# Interface edits in a nanobody against a thioesterase domain-containing protein

The target is a thioesterase domain-containing protein from Acidaminococcaceae, possibly a single domain of it. The site spans β-strands and an adjoining loop. Every effect on binding described here, like every structure, is predicted by computation rather than measured.

Target sequence: MNKTECLQLLKKFEGSTFIEYCGLKLEDADCGWVRASMPVKEEITNPFGFIHGGAIATLIDTTGGIVCWTVGCKVCTLNLSTSFMDNVKVGHTVFAEANVTCKTNHVIFTEVKVFSDTGDILARGNATMYIVGAYDKIPPRW

Starting nanobody (VHH) sequence: QVQLQESGGGLVQPGGSLRLSCAASGTNFKNNNMGWYRQAPGKERELVASITSSGRPMYAESVEGRFTISRDNVKNTLYLQMNSLKPEDTAMYYCRDHDTRSWGQGTQVTVSS

Predicted starting complex, target first:
Amino acid sequence: MNKTECLQLLKKFEGSTFIEYCGLKLEDADCGWVRASMPVKEEITNPFGFIHGGAIATLIDTTGGIVCWTVGCKVCTLNLSTSFMDNVKVGHTVFAEANVTCKTNHVIFTEVKVFSDTGDILARGNATMYIVGAYDKIPPRW
Amino acid sequence: QVQLQESGGGLVQPGGSLRLSCAASGTNFKNNNMGWYRQAPGKERELVASITSSGRPMYAESVEGRFTISRDNVKNTLYLQMNSLKPEDTAMYYCRDHDTRSWGQGTQVTVSS
């Protein structure tokens, strides 16, 4: 995708019921790159008032999938690996930046960094995505 | 040991410009997210701008359109170009490596008429 097509992706993005429940927003995109945000709401916290590890994993999986659309591919998740390094409480916003690191004929490898609204790293993820079809765009130059 | 050394601070008149530099060593600079913070007297340290290892910047609302963060992965140096400086930009400015959580010692920026 070129930048214009990626910006149209932002306008057309509609999350599933689960994604809308989490409050995930797609903030920006380019070929092989996306940024998303997710406010830390009470509904997605652990018992101690910190963002749930599963919510962070949701952010990683979702951005790891959407970034594949920017390179022309519909995908499903084969593997998701998450390392949790720190946490934040209700009231903060967390961000994810996903990058395509390698694209084969059948599989896309992605890396995702999750960081807080203070900038500090919270988590790193790797997502391995299986290509199930073309996304409704001409394949990008990758 | 991670070392972050800021430079480029000083006294400047309102509307002026400064360019801050942060030389990094002892870290895998090109793979780390970096940021500039500032702290005015009596206030908490606040994020001014950040830039990810992929070169994608984010800015605080108070500086957007006036400040530009950049990085040189060959020189392991982080930059902050500050234009249209205001008295409210007066603060100690700190470089941070977000992946190692390391701080520099800071460089003073003073904007006064």

Numbering is sequential along each chain, not by an antibody scheme. The target's strands present aromatic W33, F95 and F115 among charged R35, E97, K113 and R124, and its loop runs from D117 to I121. At the start, the binder's CDR1 hydrogen-bonds to target K113, CDR2 lies against the aromatic residues, and framework Y37 and L47 meet target T118. In CDR3, R96 forms a salt bridge with target D120, and D99 pairs with target K113 and R124.

Variant 1. With R56Y in CDR2 and H98Y in CDR3, the binder is predicted to bind more weakly than the starting design. Binder R56 originally pairs with target D30 and rests against W33, while H98 hydrogen-bonds to target G119 and D120. The variant has no reliable pose, so neither tyrosine can be singled out.

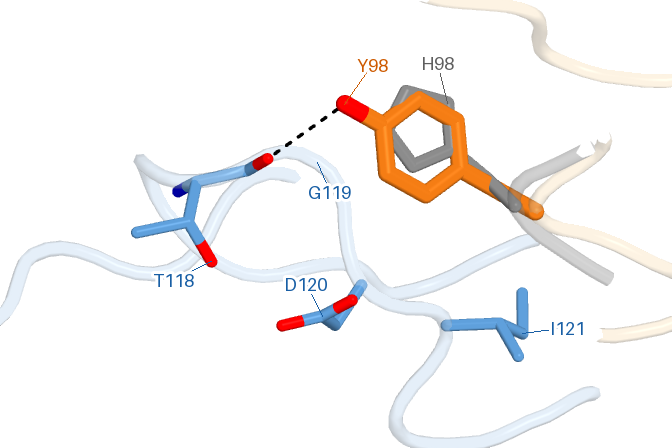
H98Y beside target T118 to I121, with the old side chain gray, the new one orange and target residues blue. These views use one predicted model apiece and draw its polar contacts as dashes; the text follows the consensus of the predictions, so the two can differ.

Variant 2. H98A alone is predicted to tighten binding and gives the best design so far. Alanine gives up the histidine's hydrogen bonds and only grazes target G119 and I121. Binder R101 loses its salt bridge to target D120, but N33 gains contact with target I121 and S54 a hydrogen bond to target W33. A smaller side chain may let the target loop settle more easily against the binder.

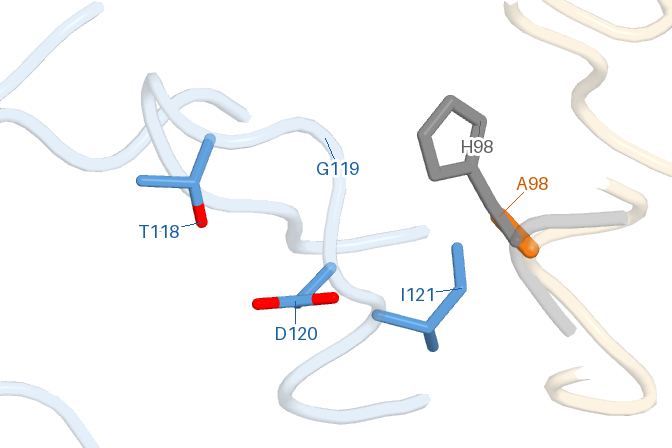
H98A next to target T118, G119, D120 and I121.

Variant 3. T52N in CDR2 and R101W in CDR3 make predicted binding far weaker. Binder T52 had hydrogen-bonded to target E97 and touched F115, and R101 had paired with target D86. Either site could be responsible, since the variant cannot be placed with confidence.

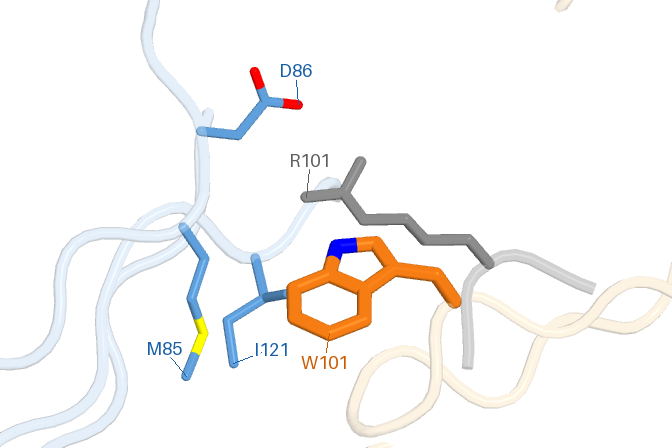
R101W with target M85, D86 and I121.

Variant 4. The variant with R56F and P57T, both in CDR2, is predicted to bind more tightly, and both edits are kept. Binder R56 had paired with target D30 but sat near the like-charged K3. F56 instead lies against target R35, F95 and F115, a patch whose rings plausibly suit a nonpolar partner. Binder P57 had only brushed target R35, and T57 makes no lasting contact. The pair alone cannot show which edit matters.

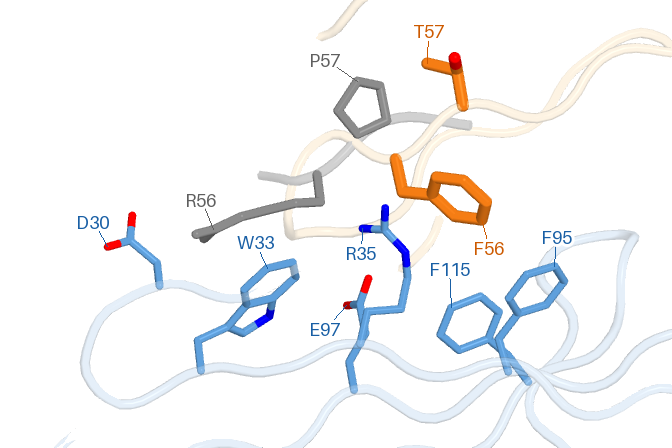
R56F and P57T among target D30, W33, R35, F95 and F115.

Variant 5. F56L leaves predicted binding about the same, so F56 stays. Leucine reaches the same target residues, R35, F95 and F115, and binder M58 adds a contact with target T118. In this background, an aliphatic side chain appears able to stand in for the ring.

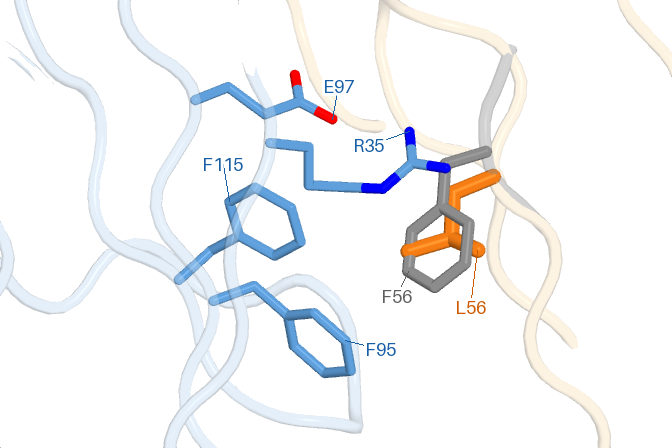
F56L with target R35, F95, E97 and F115.

Variant 6. With T52Y, the binder is predicted to bind far more weakly. Tyrosine still touches target E97 but loses the threonine's hydrogen bond to it and the contact with F115. Binder F56 also comes away from target F95, suggesting that the bulky ring unsettles the neighbouring CDR2 packing.

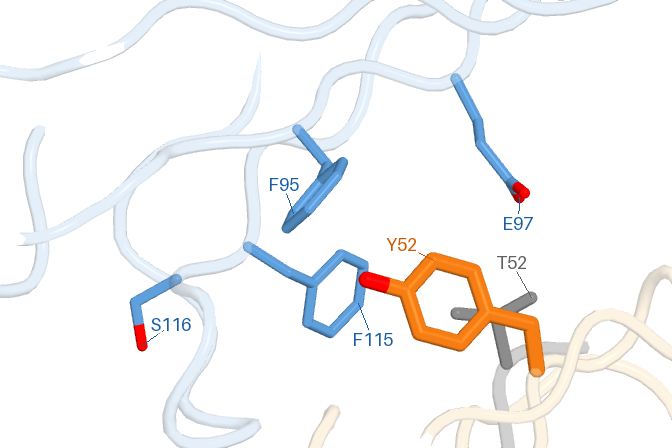
T52Y near target F95, E97, F115 and S116.

Variant 7. Combining F56N with A98H gives much weaker predicted binding. The edits put a polar amide where the binder met target F95 and F115, and restore the larger side chain beside the target loop. Both are plausible costs, but no dependable pose is available to show the new contacts.

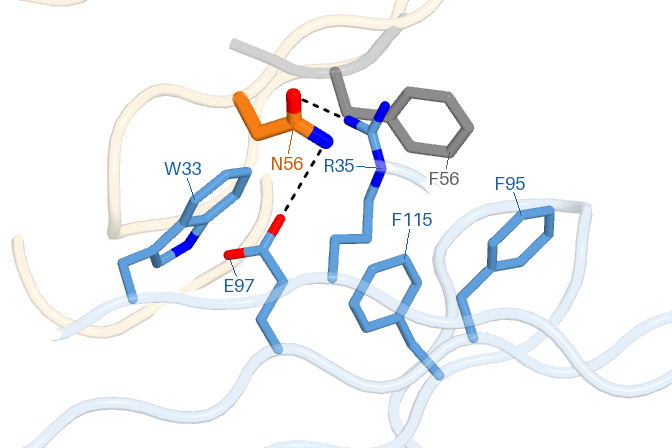
F56N with target W33, R35, F95, E97 and F115.

Variant 8. The F56R variant is predicted to bind far more weakly. Arginine leaves the target's R35, F95 and F115 patch for W33 and a salt bridge with D28, again close to the positive K3. Because binder T57 is retained, this result supports F56 as the useful edit in variant 4. The salt bridge apparently cannot replace the nonpolar packing.

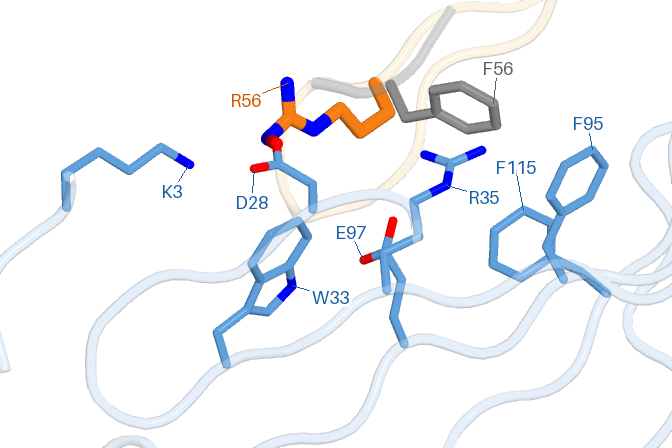
F56R among target K3, D28, W33, R35, F95 and F115.

Variant 9. Predicted binding is essentially unchanged by A98T, and A98 is retained. Like alanine, threonine only skims target G119 and I121. Hydrogen bonding to the target loop's backbone passes from binder N33 and S50 to Y37. The position seems to have room for a small branched side chain.

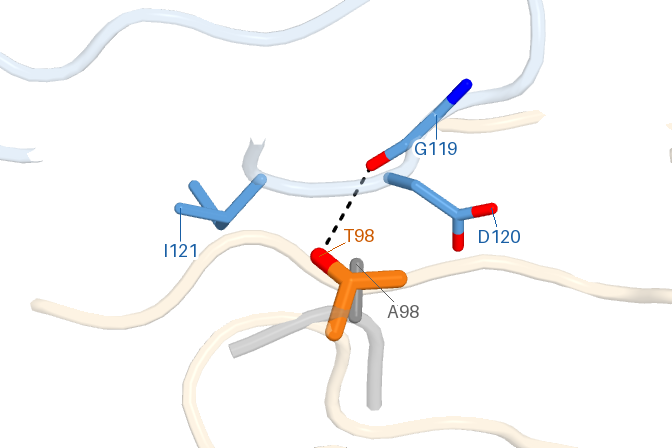
A98T beside target G119, D120 and I121.

Variant 10. S54D in CDR2 weakens predicted binding. Serine rests against target W33 and hydrogen-bonds to E97. Aspartate hydrogen-bonds to W33 instead and brings a negative charge close to E97, so repulsion in place of a hydrogen bond is the likely cost.

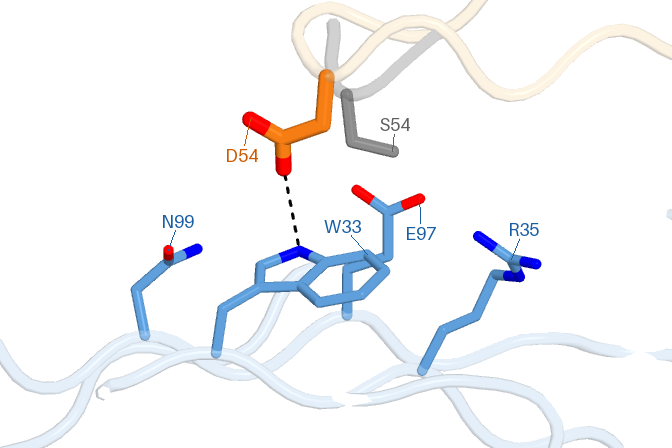
S54D with target W33, R35, E97 and N99.

Variant 11. With A98H alone, the design is predicted to bind more weakly. Where alanine made only glancing contact, histidine presses against target G119 and D120 and hydrogen-bonds to D120 and the T118 backbone. This agrees with variant 2: crowding or burial of the polar ring may cost more than those bonds return.

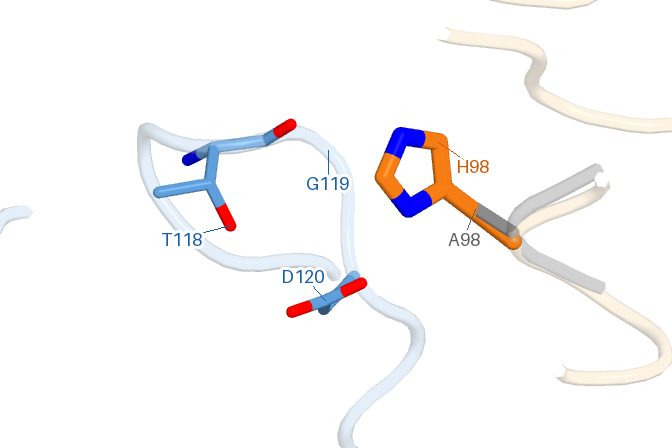
A98H next to target T118, G119 and D120.

Variant 12. The R101H variant is predicted to bind more tightly and replaces variant 4 as the best design so far. Arginine had bonded to target D86 and the M85 backbone, whereas histidine has no persistent partner. Binder N33 now engages target K113 and I121 instead of G119, and Y37 replaces S50 in bonding to the target's T118 backbone. The gain may come from this reseating, since position 101's own contacts do not explain it.

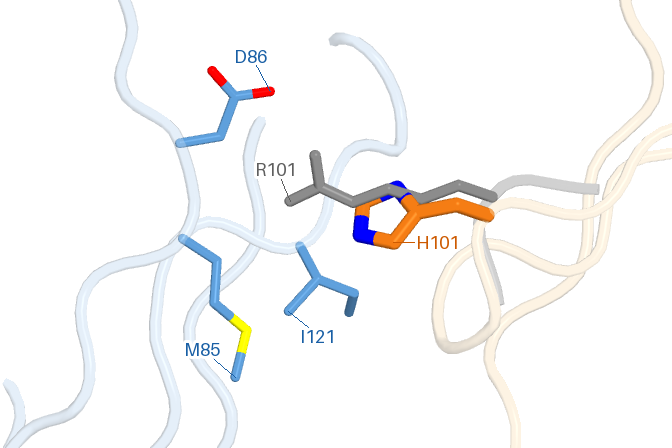
R101H near target M85, D86 and I121.

Variant 13. F56L, now made alongside H101, is predicted to weaken binding greatly. Leucine still meets target R35, F95 and F115, but binder T52 loses its hydrogen bond to target E97 and the contacts with the target loop rearrange. The contrast with variant 5 suggests that tolerance for leucine depends on the rest of the interface.

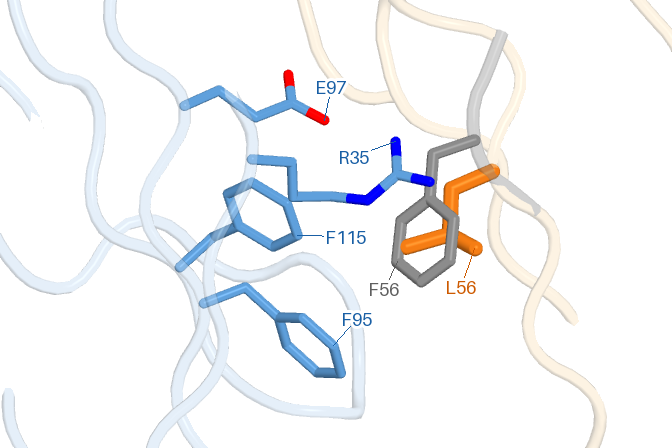
F56L beside target R35, F95, E97 and F115.

Variant 14. N33K in CDR1 together with S54A yields a design predicted to bind far more weakly. Binder N33 had hydrogen-bonded to target K113 and touched I121, and S54 had bonded to target E97. Lysine might be repelled by K113, and alanine lacks the bonding hydroxyl, but the pose is uncertain and the effects are not separated.

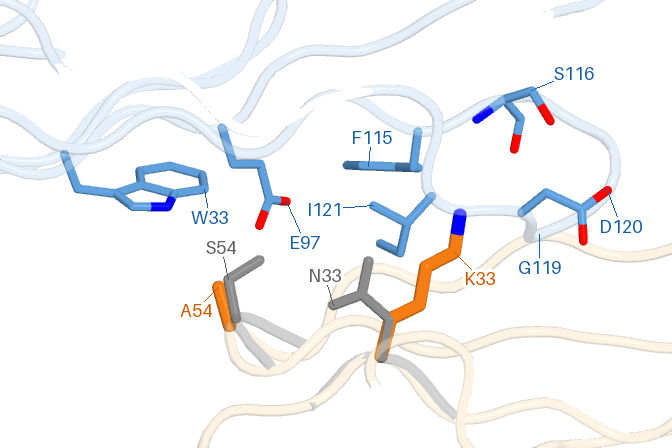
N33K and S54A laid onto the earlier design's pose, with target W33, E97, F115 and I121.

Variant 15. N31E in CDR1 plus S54D sharply weakens predicted binding. The pose shifts, binder position 31 loses its backbone hydrogen bond to target K113, and D54 sits near the like-charged target E97 without the serine's contacts. S54D was unfavorable alone in an earlier background, but the share due to N31E is unknown.

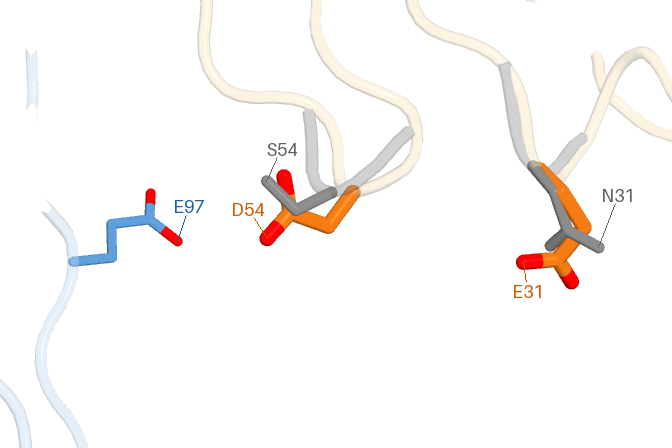
S54D and N31E with target E97, the old binder laid onto the new pose.

Variant 16. With M58N in CDR2, the binder is predicted to bind much more weakly. Methionine lies against target F95, F115 and D117, whereas asparagine only hydrogen-bonds to the D117 backbone. Losing nonpolar cover over the two rings probably accounts for the drop.

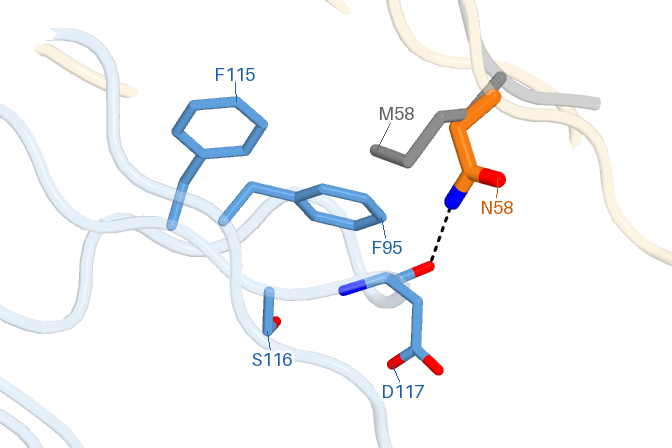
M58N with target F95, F115, S116 and D117.

Variant 17. S50L and M58I, both in CDR2, are together predicted to tighten binding and are carried forward. Binder S50 had no stable contact, while L50 reaches target F115 and G119. I58 keeps only target F95 of the methionine's partners, and binder N33 loses target K113 and I121. The two nonpolar side chains may share the aromatic patch between them, though neither edit is tested alone.

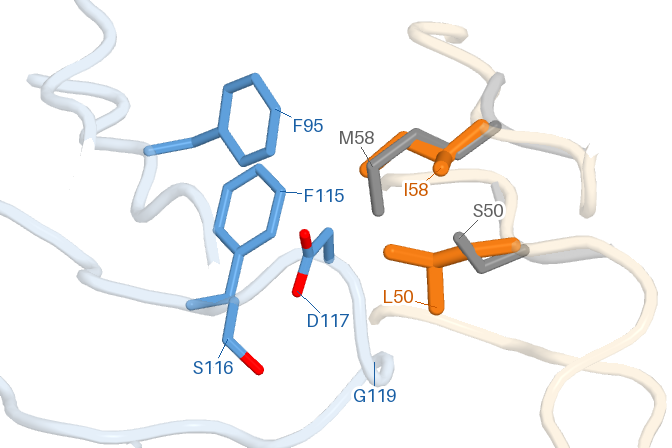
M58I and S50L among target F95, F115, D117 and G119.

Variant 17 is the best design overall, carrying S50L, R56F, P57T, M58I, H98A and R101H. It is predicted to bind far more tightly than the starting design, and its interface is modelled with confidence.

Final sequence: QVQLQESGGGLVQPGGSLRLSCAASGTNFKNNNMGWYRQAPGKERELVALITSSGFTIYAESVEGRFTISRDNVKNTLYLQMNSLKPEDTAMYYCRDADTHSWGQGTQVTVSS

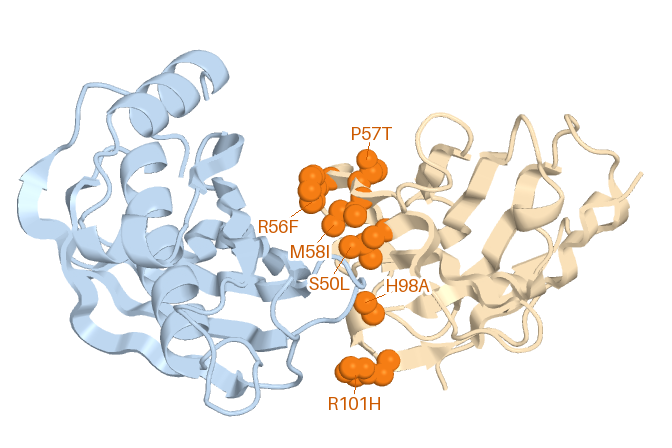
The whole final complex, with the target pale blue, the binder pale orange and side chains that differ from the start as orange spheres.

Against this target, the predictions favor nonpolar cover over F95 and F115, supplied by binder L50, F56 and I58, with phenylalanine more dependable than leucine at 56. Beside that patch they favor small hydroxyl side chains, binder T52 and S54, that hydrogen-bond to target E97. Binder position 98 does best with a small residue, alanine or threonine, and position 101 needs no salt bridge. The modelled interface also retains binder N31's backbone bond to target K113, Y37 and L47 at target T118, R96 at target D120, and D99 at target K113 and R124, although no variant isolates their contributions.

The predictions disfavor arginine at binder position 56, a short polar side chain at 58, bulky rings at 52 or 98, and negative charge at 54. Extra hydrogen bonds or salt bridges appear to be a poor trade here when they displace nonpolar packing or crowd the target loop.